# Tuning a nanobody against the antitoxin HigA

The target was a bacterial addiction module antidote protein of the HigA family.

Target sequence: MARTPVHPGEILKDELAEMGVNAAQLARYIKVPNNRLYQILDGRRAITADTALRLGKWFGMSAAFWLNLQNSYELRMAEKAIGKEIQAIPTRSRDELRKVSPE

Starting nanobody, numbered sequentially along the chain: EVQLVESGGGVVQPGGSLRLSCAASGFDIRRYAMYWYRQAAGIERELIAAIFKNGYEFYVDSVKGRFTISRDNSENTMYLQMNSLRAEDTGLYYCARHPKVKNRPSPTQSSLFSWGQGTLVTVSS

Computed backbone of the complex, before any changes:
Amino acid sequence: MARTPVHPGEILKDELAEMGVNAAQLARYIKVPNNRLYQILDGRRAITADTALRLGKWFGMSAAFWLNLQNSYELRMAEKAIGKEIQAIPTRSRDELRKVSPE
Amino acid sequence: EVQLVESGGGVVQPGGSLRLSCAASGFDIRRYAMYWYRQAAGIERELIAAIFKNGYEFYVDSVKGRFTISRDNSENTMYLQMNSLRAEDTGLYYCARHPKVKNRPSPTQSSLFSWGQGTLVTVSS
């Protein structure tokens, strides 16, 4: 039984709590609508590149940090939803890989 | 007083390994996300790995598969196990925790607690 994947909004919520910053304050700081942040923090909205850039600037990190969290979440959700289907797909052998590109 | 002390750096050949330590005092490392940054000469500090309160681990692509972050809660210490080291891994390594922000419009980058001396890693033949 797979564990529930961690949405990047949960990570963001924990960081804000440690800093003593609420969602409305963050929304003002990064100049986005409050509802965008509420939905992200609630796990209902993805962190897009636009949001990742704004968060990265404010937190002093690269936008890639937030995007990598989002990608990891999406991959784990997909594995949970279609994992059995994926297991049925054959993996090409190493020998087949060599034959595909002889040079 | 909150204090983070990095150690374990040194000189190592390419392909070698080192384990960095970040000893924490004044707070419980289980209650905070903890971060490793590195700084090469002439470059801004870059985040390379993090471990979150729920145990989730983050790695940038350049170190994924080679570096492992961990915590020993009984020692209140975070570690970075660095394997398959390369010349480009040379730099000063810092651990960090985000400080609490009270009634301020935004934190600054200087609000990360530990930007002290760091621990130097040199990968050279």
């Amino acid at each position: 039984m797979a564990r529930t994947p961690v949405h990047p909004g949960e990570i963001l919520k924990d960081e804000l709590a440690e800093m003593g910053v609420n969602a409305a304050q963050l929304a003002r700081y990064i100049k986005v609508p409050n509802n965008r942040l509420y939905q992200i923090l609630d796990g209902r909205r993805a962190i897009t590149a636009d949001t990742a850039l704004r968060l990265g600037k404010w937190f002093g990190m690269s936008a890639a940090f937030w995007l990598n969290l989002q990608n990891s979440y999406e991959l784990r959700m997909a594995e949970k939803a279609i994992g059995k289907e994926i297991q049925a797909i054959p993996t090409r052998s190493r020998d087949e890989l060599r034959k595909v590109s002889p040079e | 007083e909150v204090q983070l002390v990095e150690s374990g750096g040194g000189v190592v050949q390419p392909g070698g390994s080192l384990r960095l330590s970040c000893a924490a005092s004044g707070f419980d490392i289980r209650r905070y996300a903890m971060y490793w940054y590195r700084q090469a000469a002439g470059i801004e500090r870059e985040l390379i790995a993090a471990i979150f309160k729920n145990g989730y681990e983050f790695y940038v692509d350049s170190v994924k598969g080679r570096f492992t972050i961990s915590r020993d809660n009984s020692e209140n210490t975070m570690y970075l196990q660095m394997n398959s080291l390369r010349a480009e891994d040379t730099g000063l390594y810092y651990c960090a925790r985000h400080p609490k922000v009270k009634n301020r419009p935004s934190p600054t980058q200087s609000s990360l607690f530990s930007w002290g001396q760091g621990t130097l890693v040199t990968v050279s033949s």

All structures and binding changes described here were computed, and none was confirmed by measurement.

## Trial 1: Tyr35Arg/Tyr56Asp

The first trial put charged side chains in place of two binder tyrosines, Tyr35 in the CDR1 loop and Tyr56 in CDR2. Neither had assignable contacts, because the starting design could not be placed reliably on the target. When Tyr35Arg/Tyr56Asp was modeled, the complex was destabilized. The variant's placement was also uncertain, leaving no structural explanation, and the starting design remained the current lead.

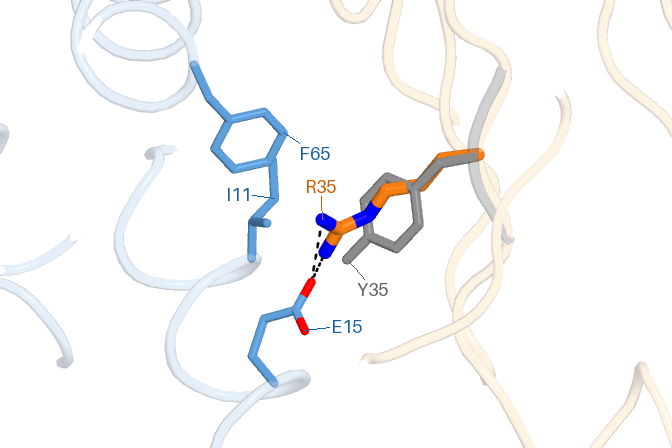
Tyr35Arg near target Ile11, Glu15 and Phe65, with the old binder laid onto the new pose, the old side chain gray, the new one orange and target residues blue. Each close-up shows one of several predicted models, with close polar atoms joined by dashes; only those that persist from model to model count as bonds in the text.

## Trial 2: Tyr35Trp/His98Arg

Binder Tyr35 became tryptophan, and His98 in CDR3, likewise without defined contacts, became arginine. Carrying Tyr35Trp/His98Arg, the binder was predicted to bind better than the current lead, and it took over that role.

A well-defined complex now emerged. Trp35 lay against target Glu15, Met61 and Phe65, while Arg98 formed a salt bridge with Glu15 and leaned on target Met19 and Phe59. A broad ring and a long, positively charged side chain plausibly suited this patch, where an acid sits among hydrophobic residues, though the trial did not separate their contributions.

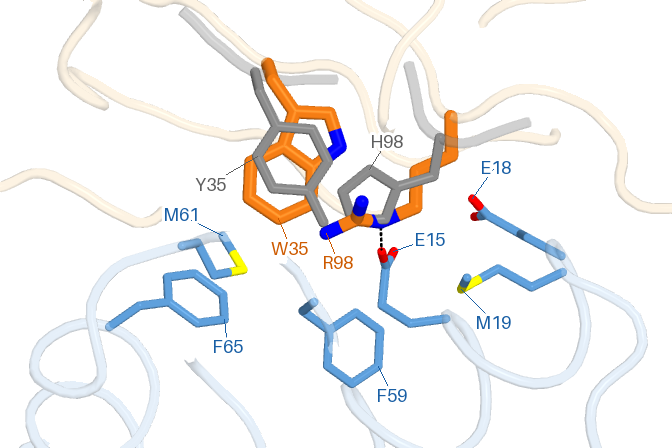
His98Arg and Tyr35Trp among target Glu15, Glu18, Met19, Phe59, Met61 and Phe65.

## Trial 3: Ala33Arg/Phe58Trp

In CDR1, Ala33 made a backbone hydrogen bond to target Glu18, and in CDR2, Phe58 rested on target Phe65 and Asn68. The binder with Ala33Arg/Phe58Trp fell far short of the current lead in predicted binding. It no longer settled into a dependable position. Both substitutions added bulk, so crowding at either site was a possible cause.

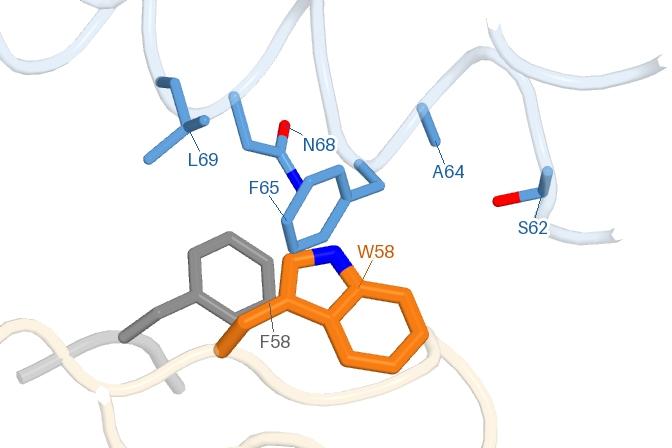
The binder's Phe58Trp beside target Ala64, Phe65, Asn68 and Leu69.

## Trial 4: Trp35Val/Asn54Ile

Binder Trp35 covered target Glu15, Met61 and Phe65, whereas Asn54 in CDR2 only grazed target Val6, Glu10 and Ile11. With Trp35Val/Asn54Ile on the binder, predicted binding was sharply down against the current lead. No trustworthy arrangement remained. Valine probably could not fill the space left by tryptophan, although the loss of polarity at position 54 may also have mattered.

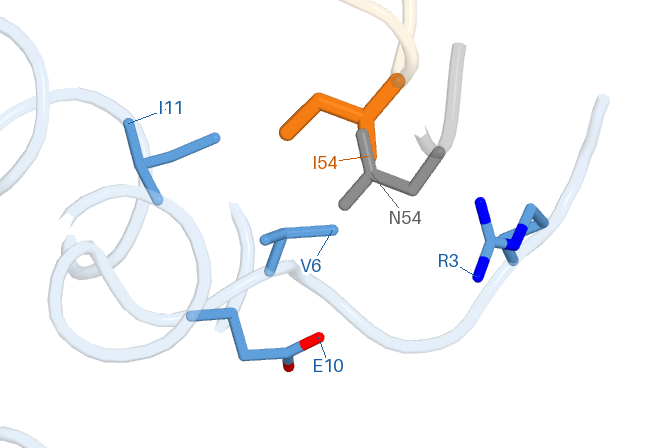
Asn54Ile with target Arg3, Val6, Glu10 and Ile11.

## Trial 5: Leu112Lys

Leu112 in CDR3 sat against target Phe59 and Gly60. In silico, Leu112Lys lowered the expected affinity relative to the current lead. Lys112 found no lasting partner on the target, and binder Arg98 lost its contact with Phe59 as well. A charged side chain was apparently a poor replacement for leucine beside that aromatic ring.

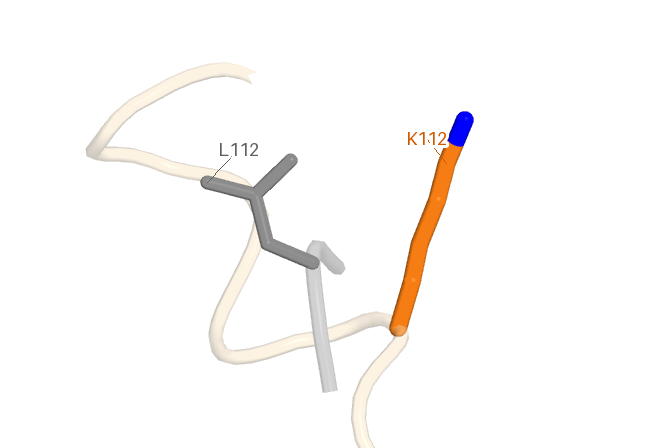
Leu112Lys, with the old binder laid onto the new pose and no target residue near enough to draw.

## Trial 6: Phe52Trp/Leu112Lys

The same substitution at position 112 was paired with a larger ring at Phe52, a CDR2 residue that touched target Ile11 and Phe65. The Phe52Trp/Leu112Lys variant was expected to bind far more weakly than the current lead. Its position on the target became uncertain. Since Leu112Lys alone had cost less, tryptophan probably added to the damage, perhaps by overfilling a space suited to phenylalanine.

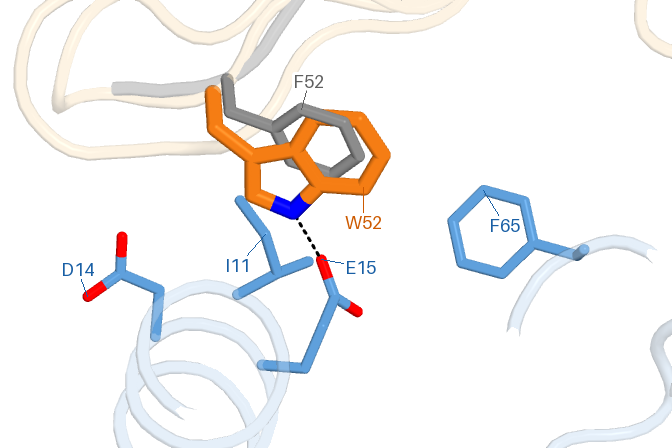
Phe52Trp next to target Ile11, Asp14, Glu15 and Phe65.

## Trial 7: Lys53Val/Leu112Thr

Lys53 in CDR2 lay against target Asp14, and binder Leu112 against target Phe59 and Gly60. When Lys53Val/Leu112Thr was modeled, the complex was strongly destabilized compared with the current lead's. The new contacts could not be read reliably. Removing a positive charge near an acid and shortening a hydrophobic side chain could each have contributed.

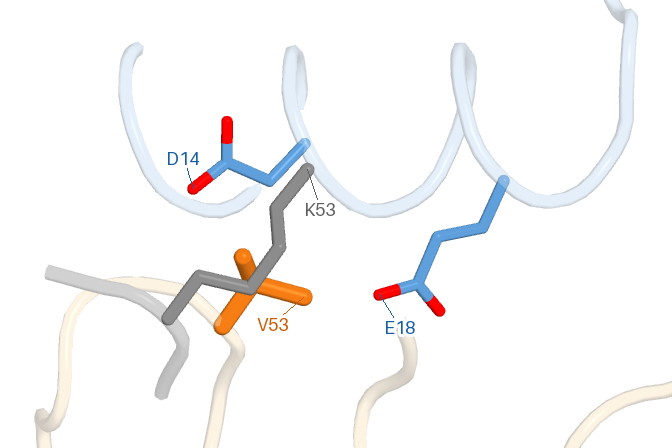
Lys53Val alongside target Asp14 and Glu18.

## Trial 8: Ala33Arg

This trial changed only binder Ala33, whose backbone hydrogen-bonded to target Glu18. Carrying Ala33Arg, the binder was predicted to bind far worse than the current lead, and it lost its defined pose. Nearby target Glu15 and Glu18 might seem to invite a positive charge, but there was probably no room for arginine. This substitution was enough to account for trial 3, leaving the effect of Phe58Trp unknown.

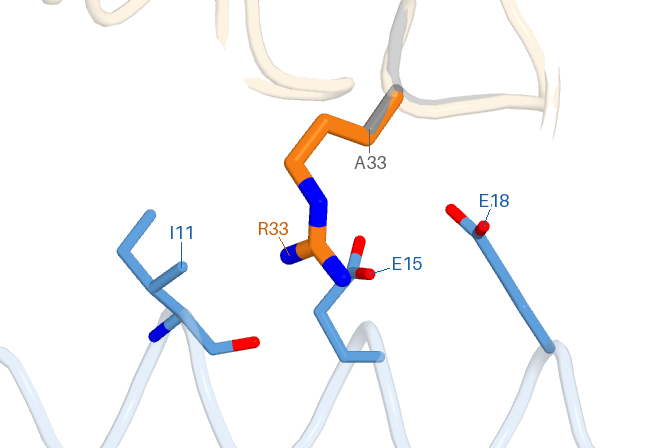
Ala33Arg laid onto the earlier design's pose, with target Ile11, Glu15 and Glu18.

## Trial 9: Arg98Lys/Val101Leu

Both substitutions fell in CDR3, where Arg98 paired with target Glu15 and touched Met19 and Phe59, and Val101 also touched Met19. The binder with Arg98Lys/Val101Leu underperformed the current lead in predicted binding.

Lys98 kept only the Phe59 contact. Leu101 met target Met19 and Trp58 and made a backbone-to-backbone hydrogen bond with Met19. The lost salt bridge likely outweighed those gains, suggesting that arginine's reach and flat, charged tip mattered beyond charge alone.

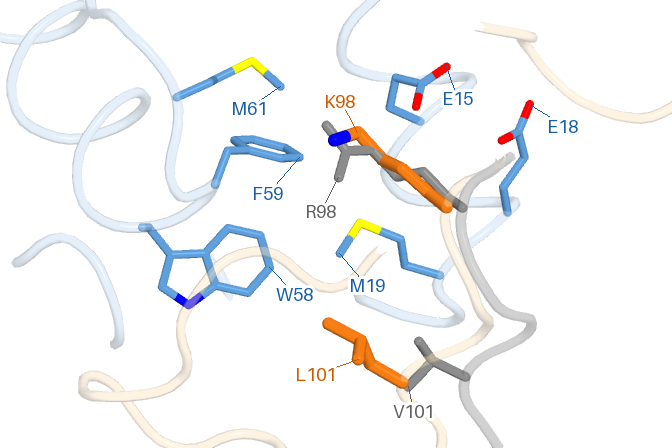
Arg98Lys and Val101Leu with target Glu15, Met19, Trp58 and Phe59.

## Trial 10: Lys53His/Tyr56His

In CDR2, Lys53 contacted target Asp14, while Tyr56 rested on target Val6 and Leu69 and hydrogen-bonded to Ser72. With Lys53His/Tyr56His on the binder, predicted binding was about flat against the current lead, which was kept. His53 stayed against Asp14 and added a hydrogen bond to it, but His56 only brushed target Val6, Ile11 and Leu69. A gain at one site may have offset a loss at the other.

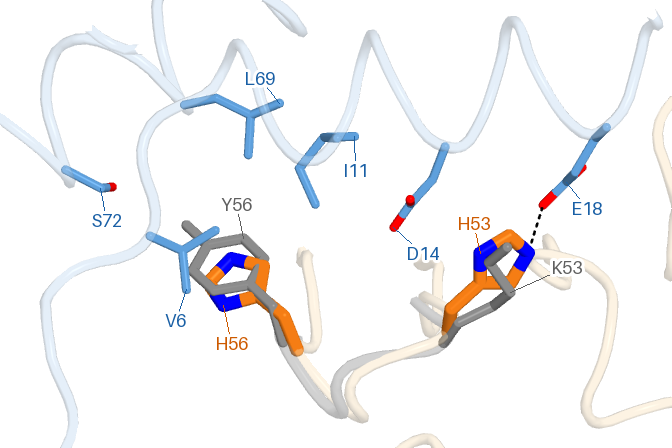
Tyr56His and Lys53His near target Val6, Ile11, Asp14, Leu69 and Ser72.

## Trial 11: Lys53Ala/Arg98Tyr

Two positive binder residues were replaced: Lys53, beside target Asp14, and Arg98, the salt-bridge partner of target Glu15. In silico, Lys53Ala/Arg98Tyr greatly lowered the expected affinity relative to the current lead. The variant had no convincing placement, possibly because it had given up two charges facing the same acidic helix.

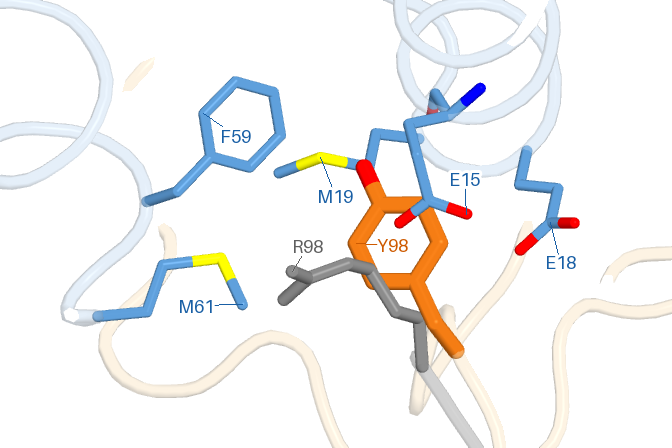
Arg98Tyr laid onto the earlier design's pose, with target Glu15, Glu18, Met19 and Phe59.

## Trial 12: Arg98Tyr

Here binder Arg98, which engaged target Glu15, Met19 and Phe59, was changed alone. The Arg98Tyr variant was expected to bind more weakly than the current lead. Tyr98 touched Glu15 without a salt bridge, the binder shifted, and its Val101 came away from target Met19. Arginine therefore seemed to anchor CDR3. The milder loss than in trial 11 suggested that Lys53Ala had also done harm there.

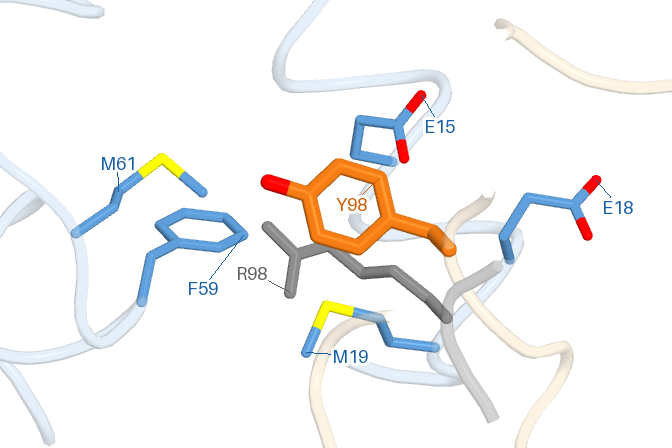
Arg98Tyr among target Glu15, Glu18, Met19, Phe59 and Met61.

## Trial 13: Trp35Lys

Lysine replaced binder Trp35, the ring lying across target Glu15, Met61 and Phe65. When Trp35Lys was modeled, the complex was much less stable than the current lead's, and no clear binding geometry survived. Any attraction to Glu15 apparently could not replace the broad hydrophobic surface. That reading also fitted the earlier variants with arginine or valine here.

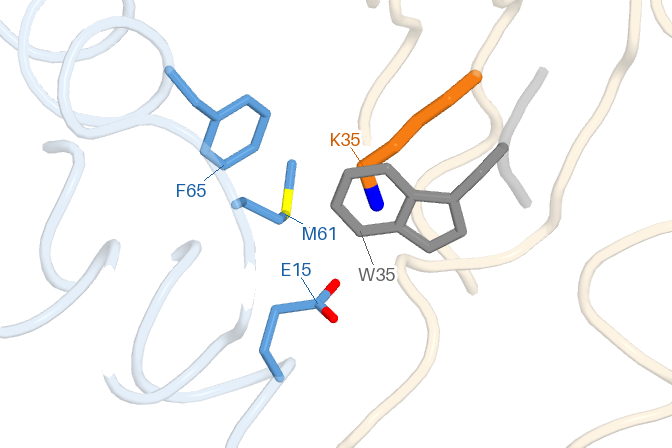
Trp35Lys beside target Glu15, Met61 and Phe65.

## Trial 14: Ala33Gly

This substitution removed the methyl group from binder Ala33, which held target Glu18 through a backbone hydrogen bond. Carrying Ala33Gly, the binder was predicted to bind better, and it became the current lead. Gly33 made the same hydrogen bond, so the contacts did not explain the gain. Relief of crowding or a freer backbone would fit both this result and the arginine variant.

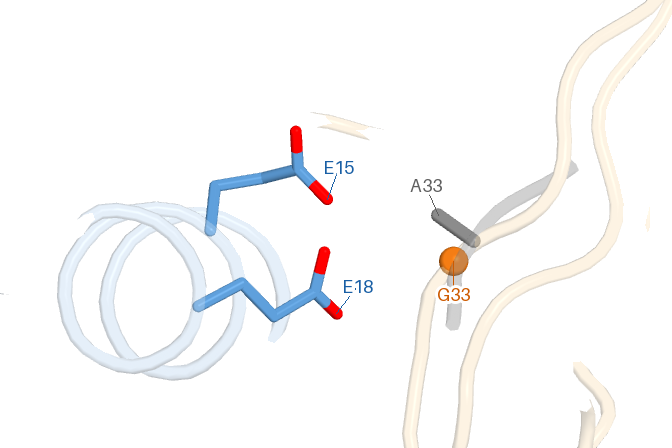
Ala33Gly with target Glu15 and Glu18.

## Trial 15: Lys100Met/Val101Ile

In the current lead's CDR3, Lys100 lay against target Glu18 and hydrogen-bonded to its backbone. Binder Val101 touched target Met19 and Val21 and shared a backbone hydrogen bond with Met19. The binder with Lys100Met/Val101Ile trailed the current lead by a wide margin in predicted binding and could not be positioned with confidence. Losing lysine's charge near Glu18 was one plausible cause, but this trial could not separate the two substitutions.

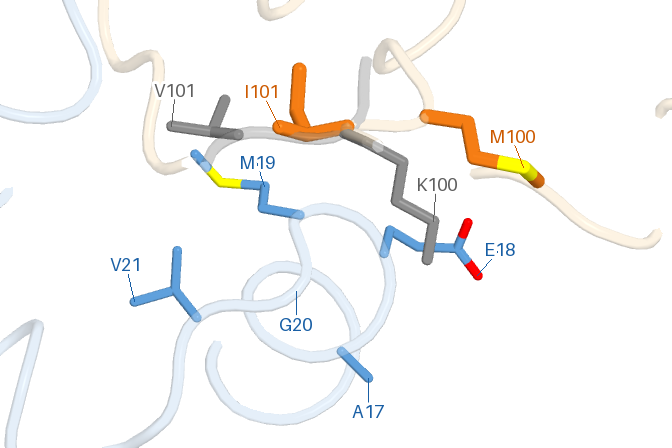
Val101Ile and Lys100Met along target Ala17, Glu18, Met19, Gly20 and Val21.

## Trial 16: Arg104Leu

Arg104 in CDR3 made only glancing contact with target Tyr29. With Arg104Leu on the binder, predicted binding was up, and the variant became the current lead. Leu104 also just skimmed Tyr29, but binder Pro107 gained contact with target Trp58, while binder Leu112 left target Gly60. The benefit may have come from the loop resettling, as the contacts at position 104 offered no explanation.

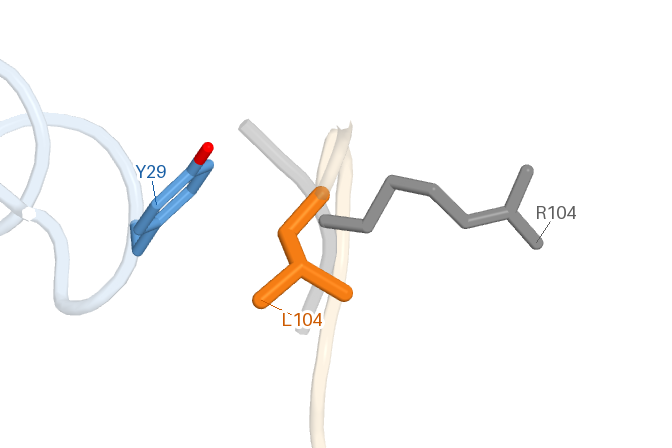
Arg104Leu near target Tyr29.

## Trial 17: Phe58Tyr/Val101Ile

Binder Phe58 now rested on target Phe65 alone, and binder Val101 held target Met19 through packing and a backbone hydrogen bond. In silico, Phe58Tyr/Val101Ile raised the expected affinity over the current lead, and both substitutions were kept.

Tyr58 spread across target Phe65, Asn68 and Leu69 and hydrogen-bonded to Asn68, while Ile101 preserved valine's contacts. Binder Leu104 settled onto target Tyr29, and Pro107 left target Trp58. Tyrosine's added hydroxyl was the likelier source of the gain, though it was not tested alone. Isoleucine's acceptance here also pointed toward Lys100Met as the problem in trial 15.

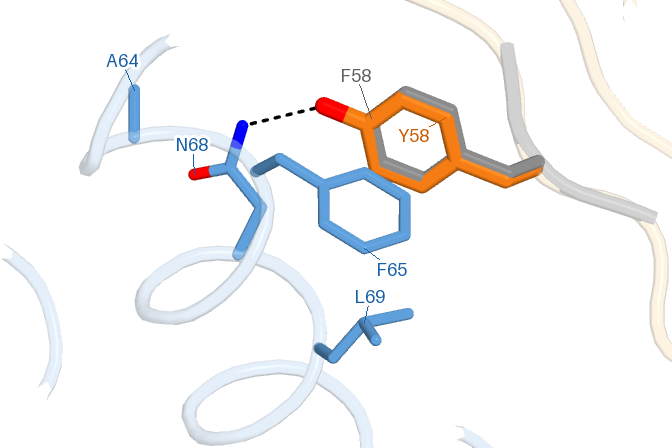
The binder's Phe58Tyr beside target Ala64, Phe65, Asn68 and Leu69.

## The final design

The best design came from trial 17 and carried Ala33Gly/Tyr35Trp/Phe58Tyr/His98Arg/Val101Ile/Arg104Leu. It was predicted to bind far better than the starting nanobody, with a confidently modeled interface.

Final sequence: EVQLVESGGGVVQPGGSLRLSCAASGFDIRRYGMWWYRQAAGIERELIAAIFKNGYEYYVDSVKGRFTISRDNSENTMYLQMNSLRAEDTGLYYCARRPKIKNLPSPTQSSLFSWGQGTLVTVSS

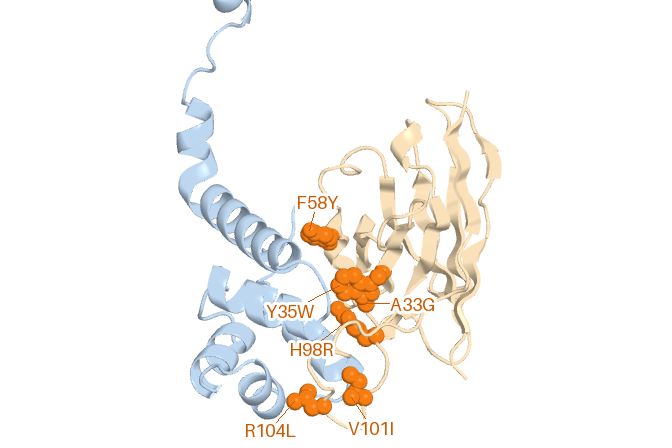
The whole final complex, with the target pale blue, the binder pale orange and the side chains that differ from the start as orange spheres.

## What this target wants from a binder

The predictions favored a core of tryptophan at binder position 35, covering target Glu15, Met61 and Phe65, and arginine at 98, pairing with Glu15 while lying against target Met19 and Phe59. Binder Leu47, Phe52 and Tyr58 also gathered around target Phe65, with Tyr58 hydrogen-bonding to target Asn68. Binder Tyr56 extended this aromatic surface to target Val6 and Leu69.

Along the target's acidic helix, the favored partners were polar or very small. Binder Lys53 formed a salt bridge with target Asp14, Asn54 hydrogen-bonded to target Glu10, and the backbone of Gly33 bonded to target Glu18.

In CDR3, the models favored hydrophobic side chains at 101, against target Met19, and at 104, which in the final complex reached target Val21, Gln25 and Tyr29. Binder Pro105 and Pro107 also engaged Tyr29, and Ser110 bonded to the target backbone at Lys57 and Trp58.

The predictions argued against arginine at binder position 33, lysine at 35 or 112, and tyrosine at 98. Paired substitutions also cast doubt on tryptophan at 52, alanine or valine at 53, lysine at 98 and methionine at 100. Even on this acidic surface, added positive charge appeared useful only where it had room to reach a partner without displacing hydrophobic packing.